# Mutating an antibody Fv against an actinomycete carrier domain

The binder covered a largely helical surface of a carrier domain-containing protein from Actinomycetes, where exposed leucines lay among acidic side chains.

Target: MTIEGLKEILNEAAGEDDSFKAGQNILDTPFLELGFDSLALLETVALIKRKYGVAVGDDELAHIDTPRDLLAKVNGDLAA

Starting Fv: VH: EVQLQQSGTVLARPGTSVKMSCKASGYDFITSLVHWVKQRPGQGLEWIGSILAKSGFRNYKQKFKGKAKLTAVTSASTAYMEVNSLTNEDSAVYYCTRSEHKDAIDYWGQGTLVTVSA VL: DIQMTQTTSSLSASLGDRVTIGCRASQDIKDFINWYQQKPDGAVRLLIYYSSNLHSGVPSRFSGSGSGTHFSLTISNLEQEDIGTYFCHQFRNFFNTFGSGTKLEIK

Predicted starting complex, target first:
């Protein structure tokens, strides 16, 4: 999954198309600072499971603070 | 008129289990997080865990994994918590709460008192 | 785990006073902190969310400040109804931690 693919999922989870523009650097900004509360992040995780078949468990969510963290988890599982 | 109505006082023996309920009304239950919070007499608030009925998401504080079990029945707009293997340390008031936006816990139930005595 | 420390366990003040209640996080939580009031009867209410935002219906004499690891709740013009215990709450990374509480009494 690419950062641009993640942006599309984040935009869908927030219910706003194009909230994050192509080329916008969000990788190291905490999800809460991006306006993604716990409900929005849980919806994001549900969309990732539907589209990529990767599950993010509750213990793993404790280590996910930024989009970079989430990409590392998802792409790590896809490679395995 | 958001309400979280919790089940009544429980008197329990050590080694048994208790299952308490939290009936929600006045909002969309399945799309809100329910948090469970413990308060021992004269002590502070301690988060136990959270559940989201829509996705089946459950998250627990480490010390409560295997000790507390969170479930929900969406058709009844009711969340449940079961606490097993009761000891005196489990004597507390247990709150159900909800958050929707900004991770702000804006509604609290009245609490369920659990007393564990031999 | 992130720990939240409220070093003052109880505080006694007079009507009309300005009181400040502190809270310290064991690691950087940015502004991901809320404040709650527990009345003597046990009822709990949200006061402040995201460090400084006043929740709807809360009197403007309540204010919050801080970022990173040091946070405070300020009550100006203390009123009788402000008796209770005040808790800070961090919620970063799906884990929730409350401070131990600060009990406020009117002398």
């Amino acid at each position: 999954m690419t950062i641009e693919g993640l942006k599309e999922i984040l935009n869908e989870a927030a219910g706003e198309d194009d909230s994050f523009k192509a080329g916008q650097n969000i990788l190291d900004t905490p999800f809460l600072e991006l306006g993604f509360d716990s409900l929005a992040l849980l919806e994001t995780v549900a969309l990732i499971k539907r589209k990529y078949g990767v599950a993010v468990g509750d213990d793993e969510l404790a280590h996910i603070d930024t989009p970079r963290d989430l990409l590392a988890k998802v792409n790590g599982d896809l490679a395995a | 008129e958001v309400q979280l109505q919790q089940s009544g006082t429980v008197l329990a023996r050590p080694g048994t289990s208790v299952k308490m309920s939290c009936k929600a009304s006045g909002y969309d239950f399945i799309t809100s997080l329910v948090h469970w919070v413990k308060q021992r007499p004269g002590q502070g608030l301690e988060w136990i865990g959270s559940i989201l009925a829509k996705s089946g998401f459950r998250n627990y504080k480490q010390k409560f994994k295997g000790k507390a079990k969170l479930t929900a029945v969406t058709s009844a707009s009711t969340a449940y918590m079961e606490v097993n293997s009761l000891t005196n340390e489990d004597s507390a008031v247990y709150y159900c709460t909800r958050s929707e936006h900004k991770d702000a816990i804006d509604y609290w139930g009245q609490g369920t008192l659990v007393t564990v005595s031999a | 785990d992130i720990q939240m420390t409220q070093t003052t366990s109880s505080l006694s003040a007079s009507l009309g006073d300005r009181v400040t209640i502190g809270c310290r996080a064991s690691q950087d939580i940015k502004d991901f902190i809320n404040w709650y009031q527990q009345k003597p009867d046990g009822a709990v209410r949200l006061l402040i969310y995201y460090s400084s935002n006043l929740h709807s219906g809360v009197p403007s004499r309540f204010s919050g400040s801080g970022s990173g690891t040091h946070f405070s709740l300020t009550i100006s013009n203390l009123e009788q109804e402000d008796i209770g215990t005040y808790f800070c709450h961090q919620f970063r990374n799906f884990f929730n931690t409350f401070g131990s509480g600060t009990k406020l009494e009117i002398k």

HC and LC mark the binder's heavy and light chains, each numbered sequentially rather than by an antibody scheme; residues without either label belong to the target. Every structure, and every gain or loss in binding, was a computational estimate rather than a measurement. Each candidate was built on the working design, the best so far, and compared with it.

## Candidate 1: HC Asp103Tyr, LC Phe32His, LC Phe94Tyr

Predicted binding verdict for these mutations: much worse. HC Asp103 had hydrogen-bonded to Ser38 and its backbone, LC Phe32 had rested on Leu32 and Glu33, and LC Phe94 had lain against Ser38, Leu41, Leu42 and Leu61. The variant could not be placed reliably, so the cause stayed unresolved.

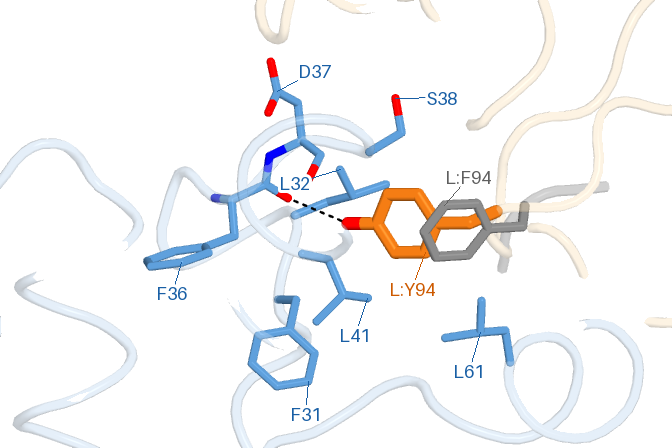
LC Phe94Tyr near Ser38, Leu41 and Leu61, with the old side chain gray, the new one orange and target residues blue. Here and below, any dashes link polar atoms that lie close in one sampled model; the discussion ignores those that don't recur across predictions.

## Candidate 2: HC Asp103Asn, LC Phe95Tyr

When this pair was introduced, modelled binding weakened sharply. No dependable pose emerged. Asparagine kept aspartate's size but lacked the charge that may have strengthened the bonds to Ser38, while tyrosine added a hydroxyl to the ring that had met Ala62.

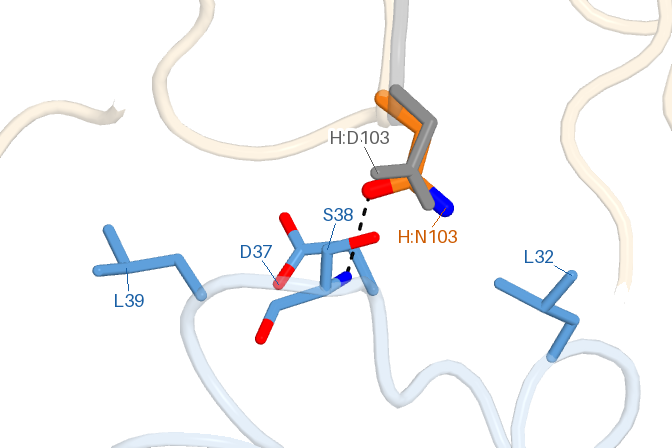
HC Asp103Asn with Asp37, Ser38 and Leu39.

## Candidate 3: HC Gly56Asp, HC Arg58Ile

The computed affinity of this variant came out far ahead. In CDR-H2, HC Gly56 had lacked a steady contact and HC Arg58 had only grazed Asp58. Now HC Asp56 brushed that residue, and HC Ile58 hydrogen-bonded to it through the backbone.

Charge could hardly explain a gain from losing arginine and adding aspartate beside an acid; a better-seated loop seemed more plausible. Both mutations entered the working design.

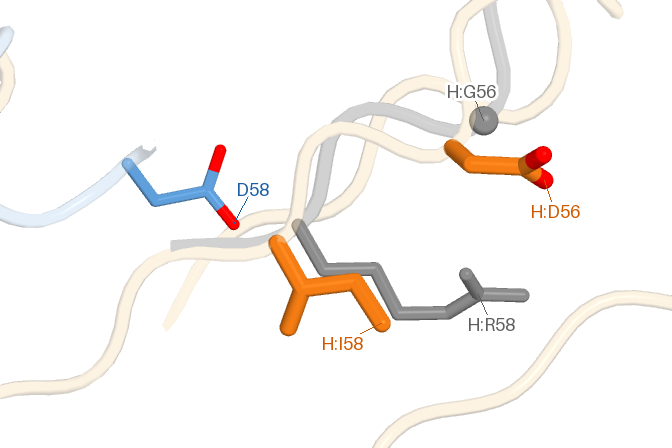
HC Arg58Ile and HC Gly56Asp beside Asp58.

## Candidate 4: HC Leu33Tyr, LC Lys30His

Under these mutations, predicted affinity fell steeply. HC Leu33 had packed against Leu39, and LC Lys30 had formed a salt bridge with Glu33. The new pose was uncertain, but tyrosine may have crowded the leucine contact, and a shorter, mostly neutral histidine would poorly replace lysine.

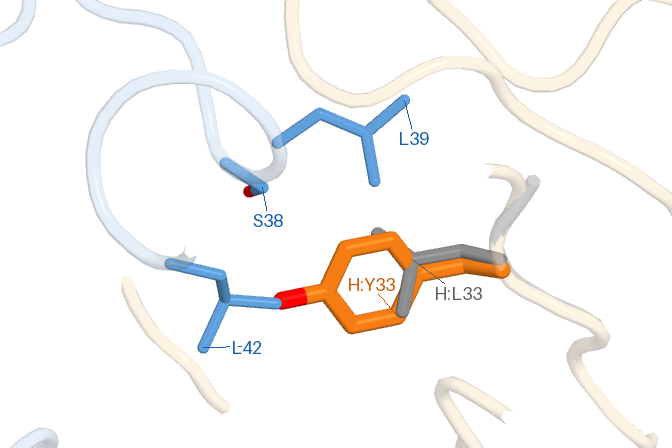
HC Leu33Tyr near Ser38, Leu39 and Leu42, with the variant overlaid on the earlier pose.

## Candidate 5: HC Glu100Asp, LC Phe95His

This pair amounted to a major downgrade in expected binding. HC Glu100 had only skimmed Asp37 and Leu39, whereas LC Phe95 had covered Ala62. With no trustworthy pose, a mismatch between polar histidine and alanine's methyl group remained conjecture.

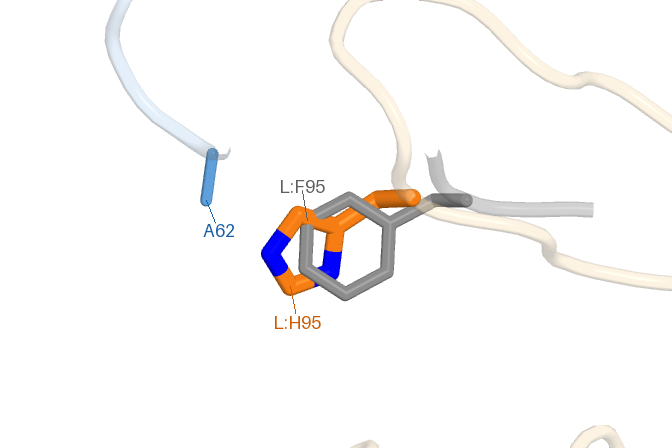
LC Phe95His beside Ala62.

## Candidate 6: HC Ser99Val, LC Phe32Tyr

The modelled verdict on these mutations was far poorer binding. HC Val99 lost serine's faint touch on Leu39, and LC Tyr32 kept Leu32 but let go of Glu33.

Elsewhere, HC Leu33 left Leu39, LC Lys30 stopped packing on Glu33, and the HC Ile58 backbone bond disappeared. New packing by HC Asn59 on Asp58 and LC Tyr50 on Leu32 apparently did not compensate.

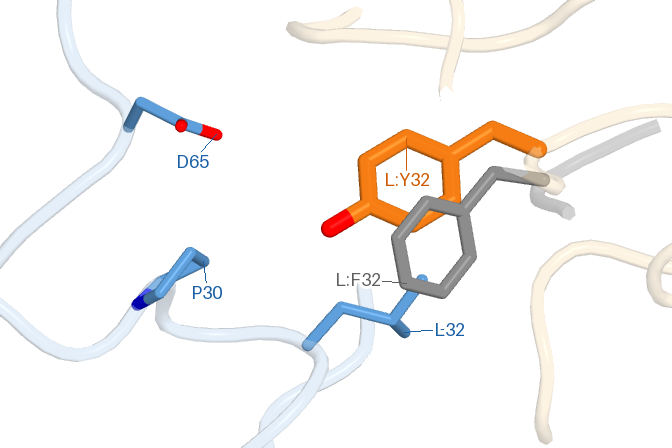
LC Phe32Tyr near Pro30, Leu32 and Asp65, with the old binder overlaid on the new pose.

## Candidate 7: LC Phe32Tyr, LC Asn93Tyr, LC Phe94Pro

With this trio introduced, computed binding was greatly weakened. The model settled on no clear arrangement. Besides the change facing Leu32, a bulky ring replaced LC Asn93 against Ala62, and proline may have distorted CDR-L3 where LC Phe94 had reached the leucines.

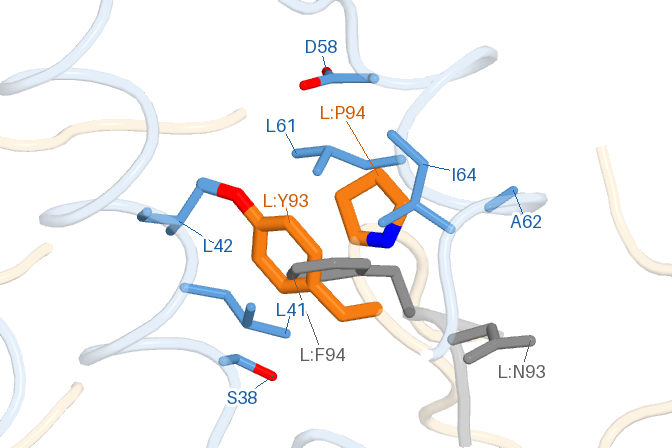
LC Asn93Tyr and LC Phe94Pro with Ser38, Leu41, Leu42, Leu61 and Ala62.

## Candidate 8: HC Asp103Tyr, LC Asn93Asp

This variant's predicted affinity came out far behind. Its placement was unreliable. Tyrosine removed the carboxylate that had bonded to Ser38, and the residue against Ala62 became negative, possibly an unwelcome charge so near Asp65.

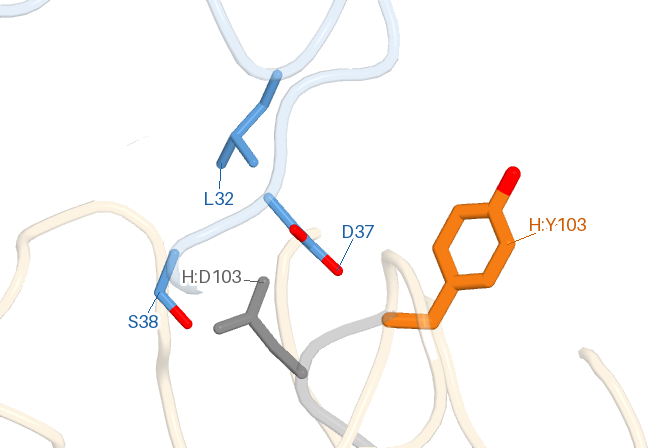
HC Asp103Tyr with Leu32, Asp37 and Ser38.

## Candidate 9: HC Ser55Tyr, LC Phe94Ile, LC Phe95Met

Under these mutations, modelled affinity went up. HC Ser55 had made no steady contact, but tyrosine packed against Glu43 and Ala46 and hydrogen-bonded to Glu43. LC Ile94 retained Ser38, Leu41 and Leu42 while giving up Leu61, and LC Met95 still covered Ala62. HC Asn59 gained packing on Asp58 as the HC Ile58 backbone bond went.

The tyrosine's added reach was a plausible contributor, though it was never tested alone. All three mutations joined the working design.

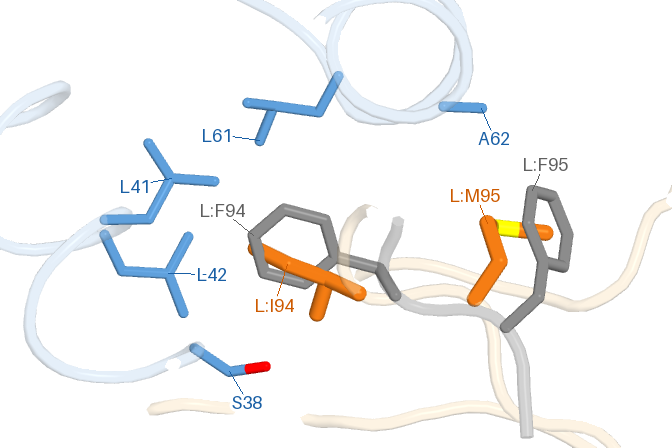
LC Phe94Ile and LC Phe95Met with Ser38, Leu41, Leu42, Leu61 and Ala62.

## Candidate 10: HC Glu100Gln, LC Phe32Tyr

The pair proved a large downgrade in computed binding. HC Gln100 stayed as marginal to Asp37 and Leu39 as glutamate had been. LC Tyr32 hydrogen-bonded to the backbone of Leu32 and Glu33 but stopped packing on Glu33, while LC Ile94 traded Leu42 for Asp58. The new hydrogen bonds apparently did not repay the lost packing.

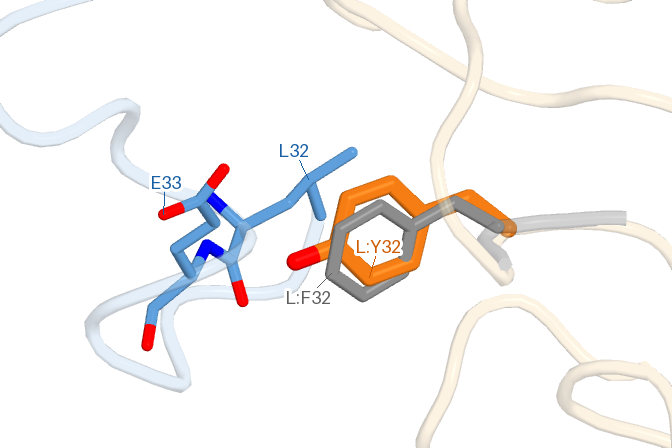
LC Phe32Tyr against Leu32 and Glu33.

## Candidate 11: HC Leu33Gln, HC Phe57Ile, LC Lys30Gln

Expected binding for this trio: much worse. No credible complex resulted. Glutamines replaced both the leucine touching Leu39 and Leu42 and the lysine paired with Glu33, potentially costing hydrophobic contact and charge attraction. HC Phe57 had spanned Leu42, Asp58 and Leu61, but isoleucine's own effect could not be separated.

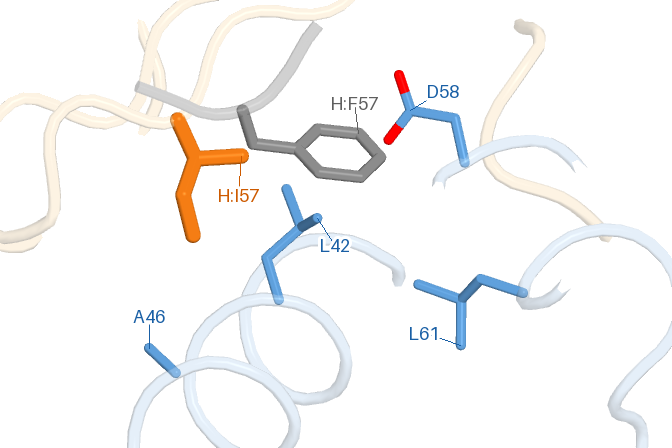
HC Phe57Ile near Leu42, Ala46, Asp58 and Leu61.

## Candidate 12: HC Asp103Tyr, LC Tyr50Asn

Introducing these mutations severely weakened predicted binding. The pose was again undetermined. LC Tyr50 had merely brushed Leu32 and Asp37, so losing the Ser38 bonds of HC Asp103 seemed the likelier cause.

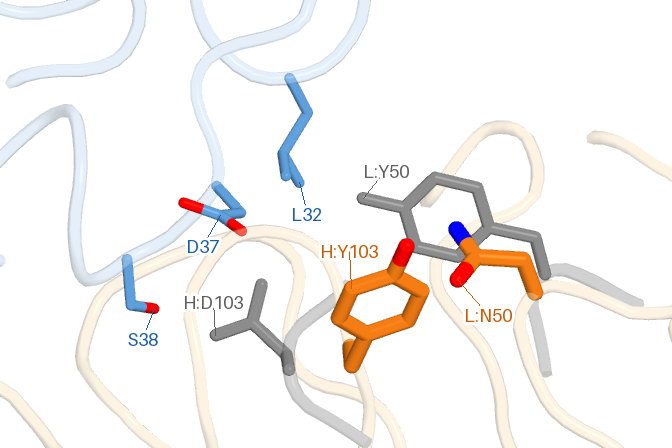
HC Asp103Tyr and LC Tyr50Asn near Leu32, Asp37 and Ser38, with the variant overlaid on the earlier pose.

## Candidate 13: HC Asp103Thr, LC Phe32Met, LC Asn93Arg

Set against the working design, this variant trailed badly in modelled affinity. It found no convincing orientation. The Ser38-binding carboxylate and the ring on Leu32 were gone, as was LC Asn93, which had bonded to the Ala62 backbone and touched Asp65. Any attraction between arginine and Asp65 did not rescue the combination.

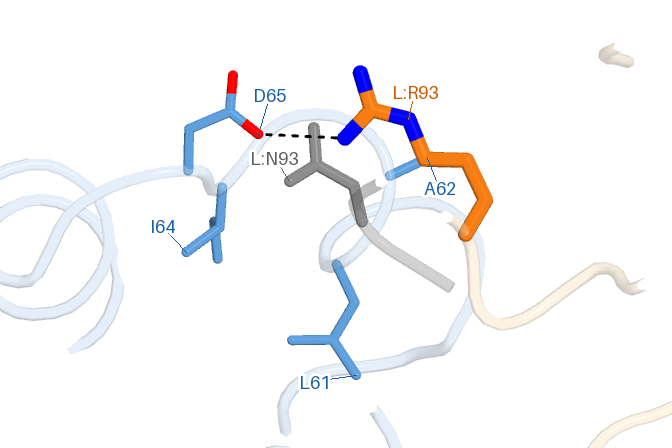
LC Asn93Arg with Leu61, Ala62, Ile64 and Asp65.

## Candidate 14: LC Phe32Leu, LC Arg92Tyr

Under this pair, computed affinity went down. LC Leu32 preserved phenylalanine's contacts with Leu32 and Glu33. LC Tyr92 packed on those same residues and hydrogen-bonded to Glu33, but arginine's salt bridge to Asp65 vanished. That charge pair, or the larger surface of LC Phe32, was probably worth more.

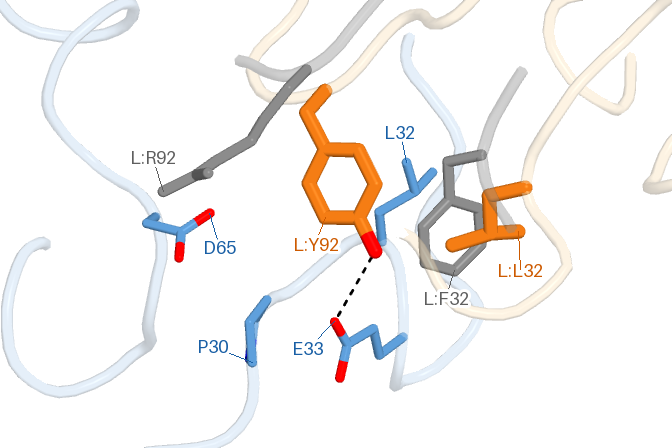
LC Arg92Tyr and LC Phe32Leu with Leu32, Glu33 and Asp65.

## Candidate 15: HC Ser32Pro, HC Phe57His, HC Lys102Phe

These mutations were a steep downgrade in predicted binding. HC position 32 made no steady contact either way, and HC Phe102 kept lysine's backbone bond to Asp37. HC His57 still touched Leu42, but exchanged packing on Asp58 and Leu61 for a hydrogen bond to Asp58.

HC Asp103 also lost its bond to the Ser38 backbone, and LC Ile94 shifted from Leu42 to Asp58. Those changes, with one less positive charge near Asp37, may explain the decline.

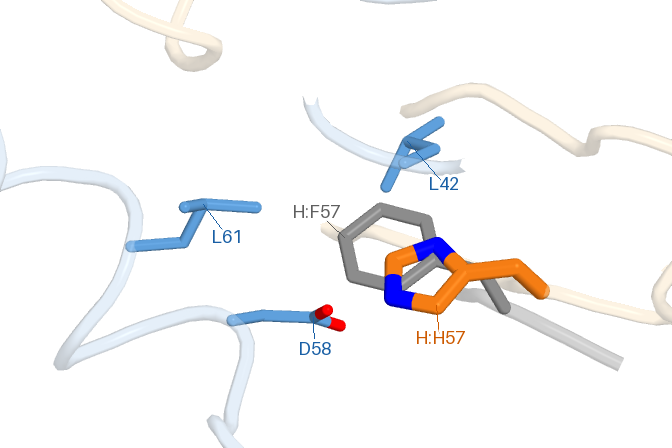
HC Phe57His with Leu42, Asp58 and Leu61.

## Candidate 16: HC Phe57Leu, LC Ile94Val

The computed verdict on this pair was improved binding. HC Leu57 kept Leu42 but released Asp58 and Leu61. LC Val94 held Ser38 and Leu42 and swapped Leu41 for Leu61. HC Leu33 lost Leu39, and HC Lys54 lost its salt bridge to Glu43.

The smaller side chains may have fitted together better around Leu42, although the contacts alone did not explain the gain. Both mutations were kept.

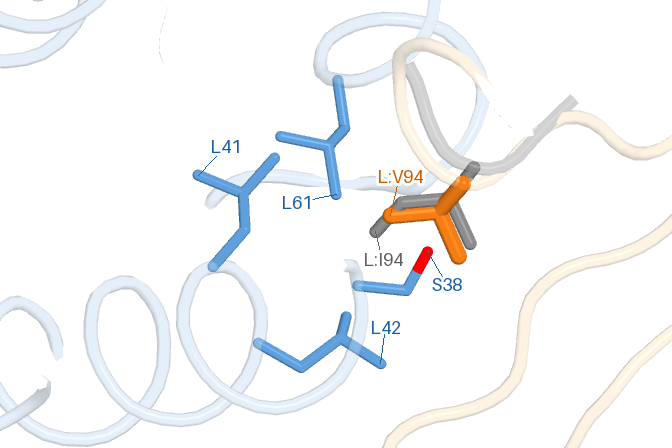
LC Ile94Val with Ser38, Leu41, Leu42 and Leu61.

## The resulting design

Candidate 16 was the overall best, with a confidently modelled interface and far better predicted binding than the start. It carried HC Ser55Tyr, HC Gly56Asp, HC Phe57Leu, HC Arg58Ile, LC Phe94Val and LC Phe95Met.

Final Fv: VH: EVQLQQSGTVLARPGTSVKMSCKASGYDFITSLVHWVKQRPGQGLEWIGSILAKYDLINYKQKFKGKAKLTAVTSASTAYMEVNSLTNEDSAVYYCTRSEHKDAIDYWGQGTLVTVSA VL: DIQMTQTTSSLSASLGDRVTIGCRASQDIKDFINWYQQKPDGAVRLLIYYSSNLHSGVPSRFSGSGSGTHFSLTISNLEQEDIGTYFCHQFRNVMNTFGSGTKLEIK

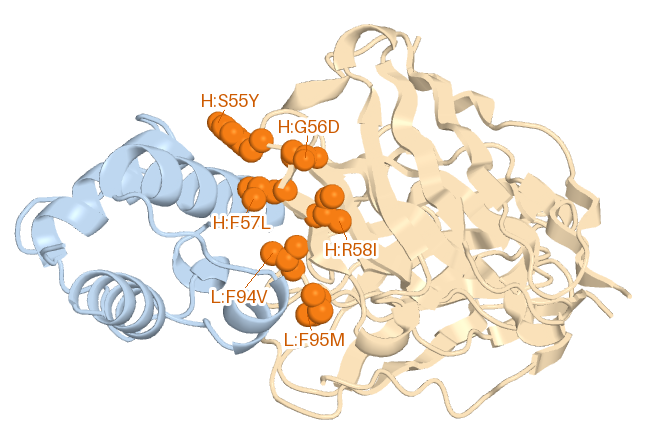
The final complex, with the target pale blue, the binder pale orange and side chains changed from the start as orange spheres.

## What this target wanted

Because mutations always came in groups, preferences at single positions remained inferences. The predictions favored aliphatic side chains at HC 33, HC 52, HC 57 and LC 94 over the patch around Leu39, Leu42 and Leu61. They also favored methionine at LC 95 and asparagine at LC 93 against Ala62, and tyrosine at HC 55 reaching Glu43 and Ala46.

Around that core, they favored keeping HC Asp103 on Ser38 and LC Phe32 on Leu32 and Glu33; every candidate that replaced either lost ground. Positive side chains suited the acidic rim, with LC Lys30 meeting Glu33, LC Arg92 meeting Asp65 and HC Lys65 meeting Asp58.

The predictions discouraged giving up the LC salt bridges, adding polar groups at HC 33, HC 57, LC 94 or LC 95, and trading established packing for an extra hydrogen bond.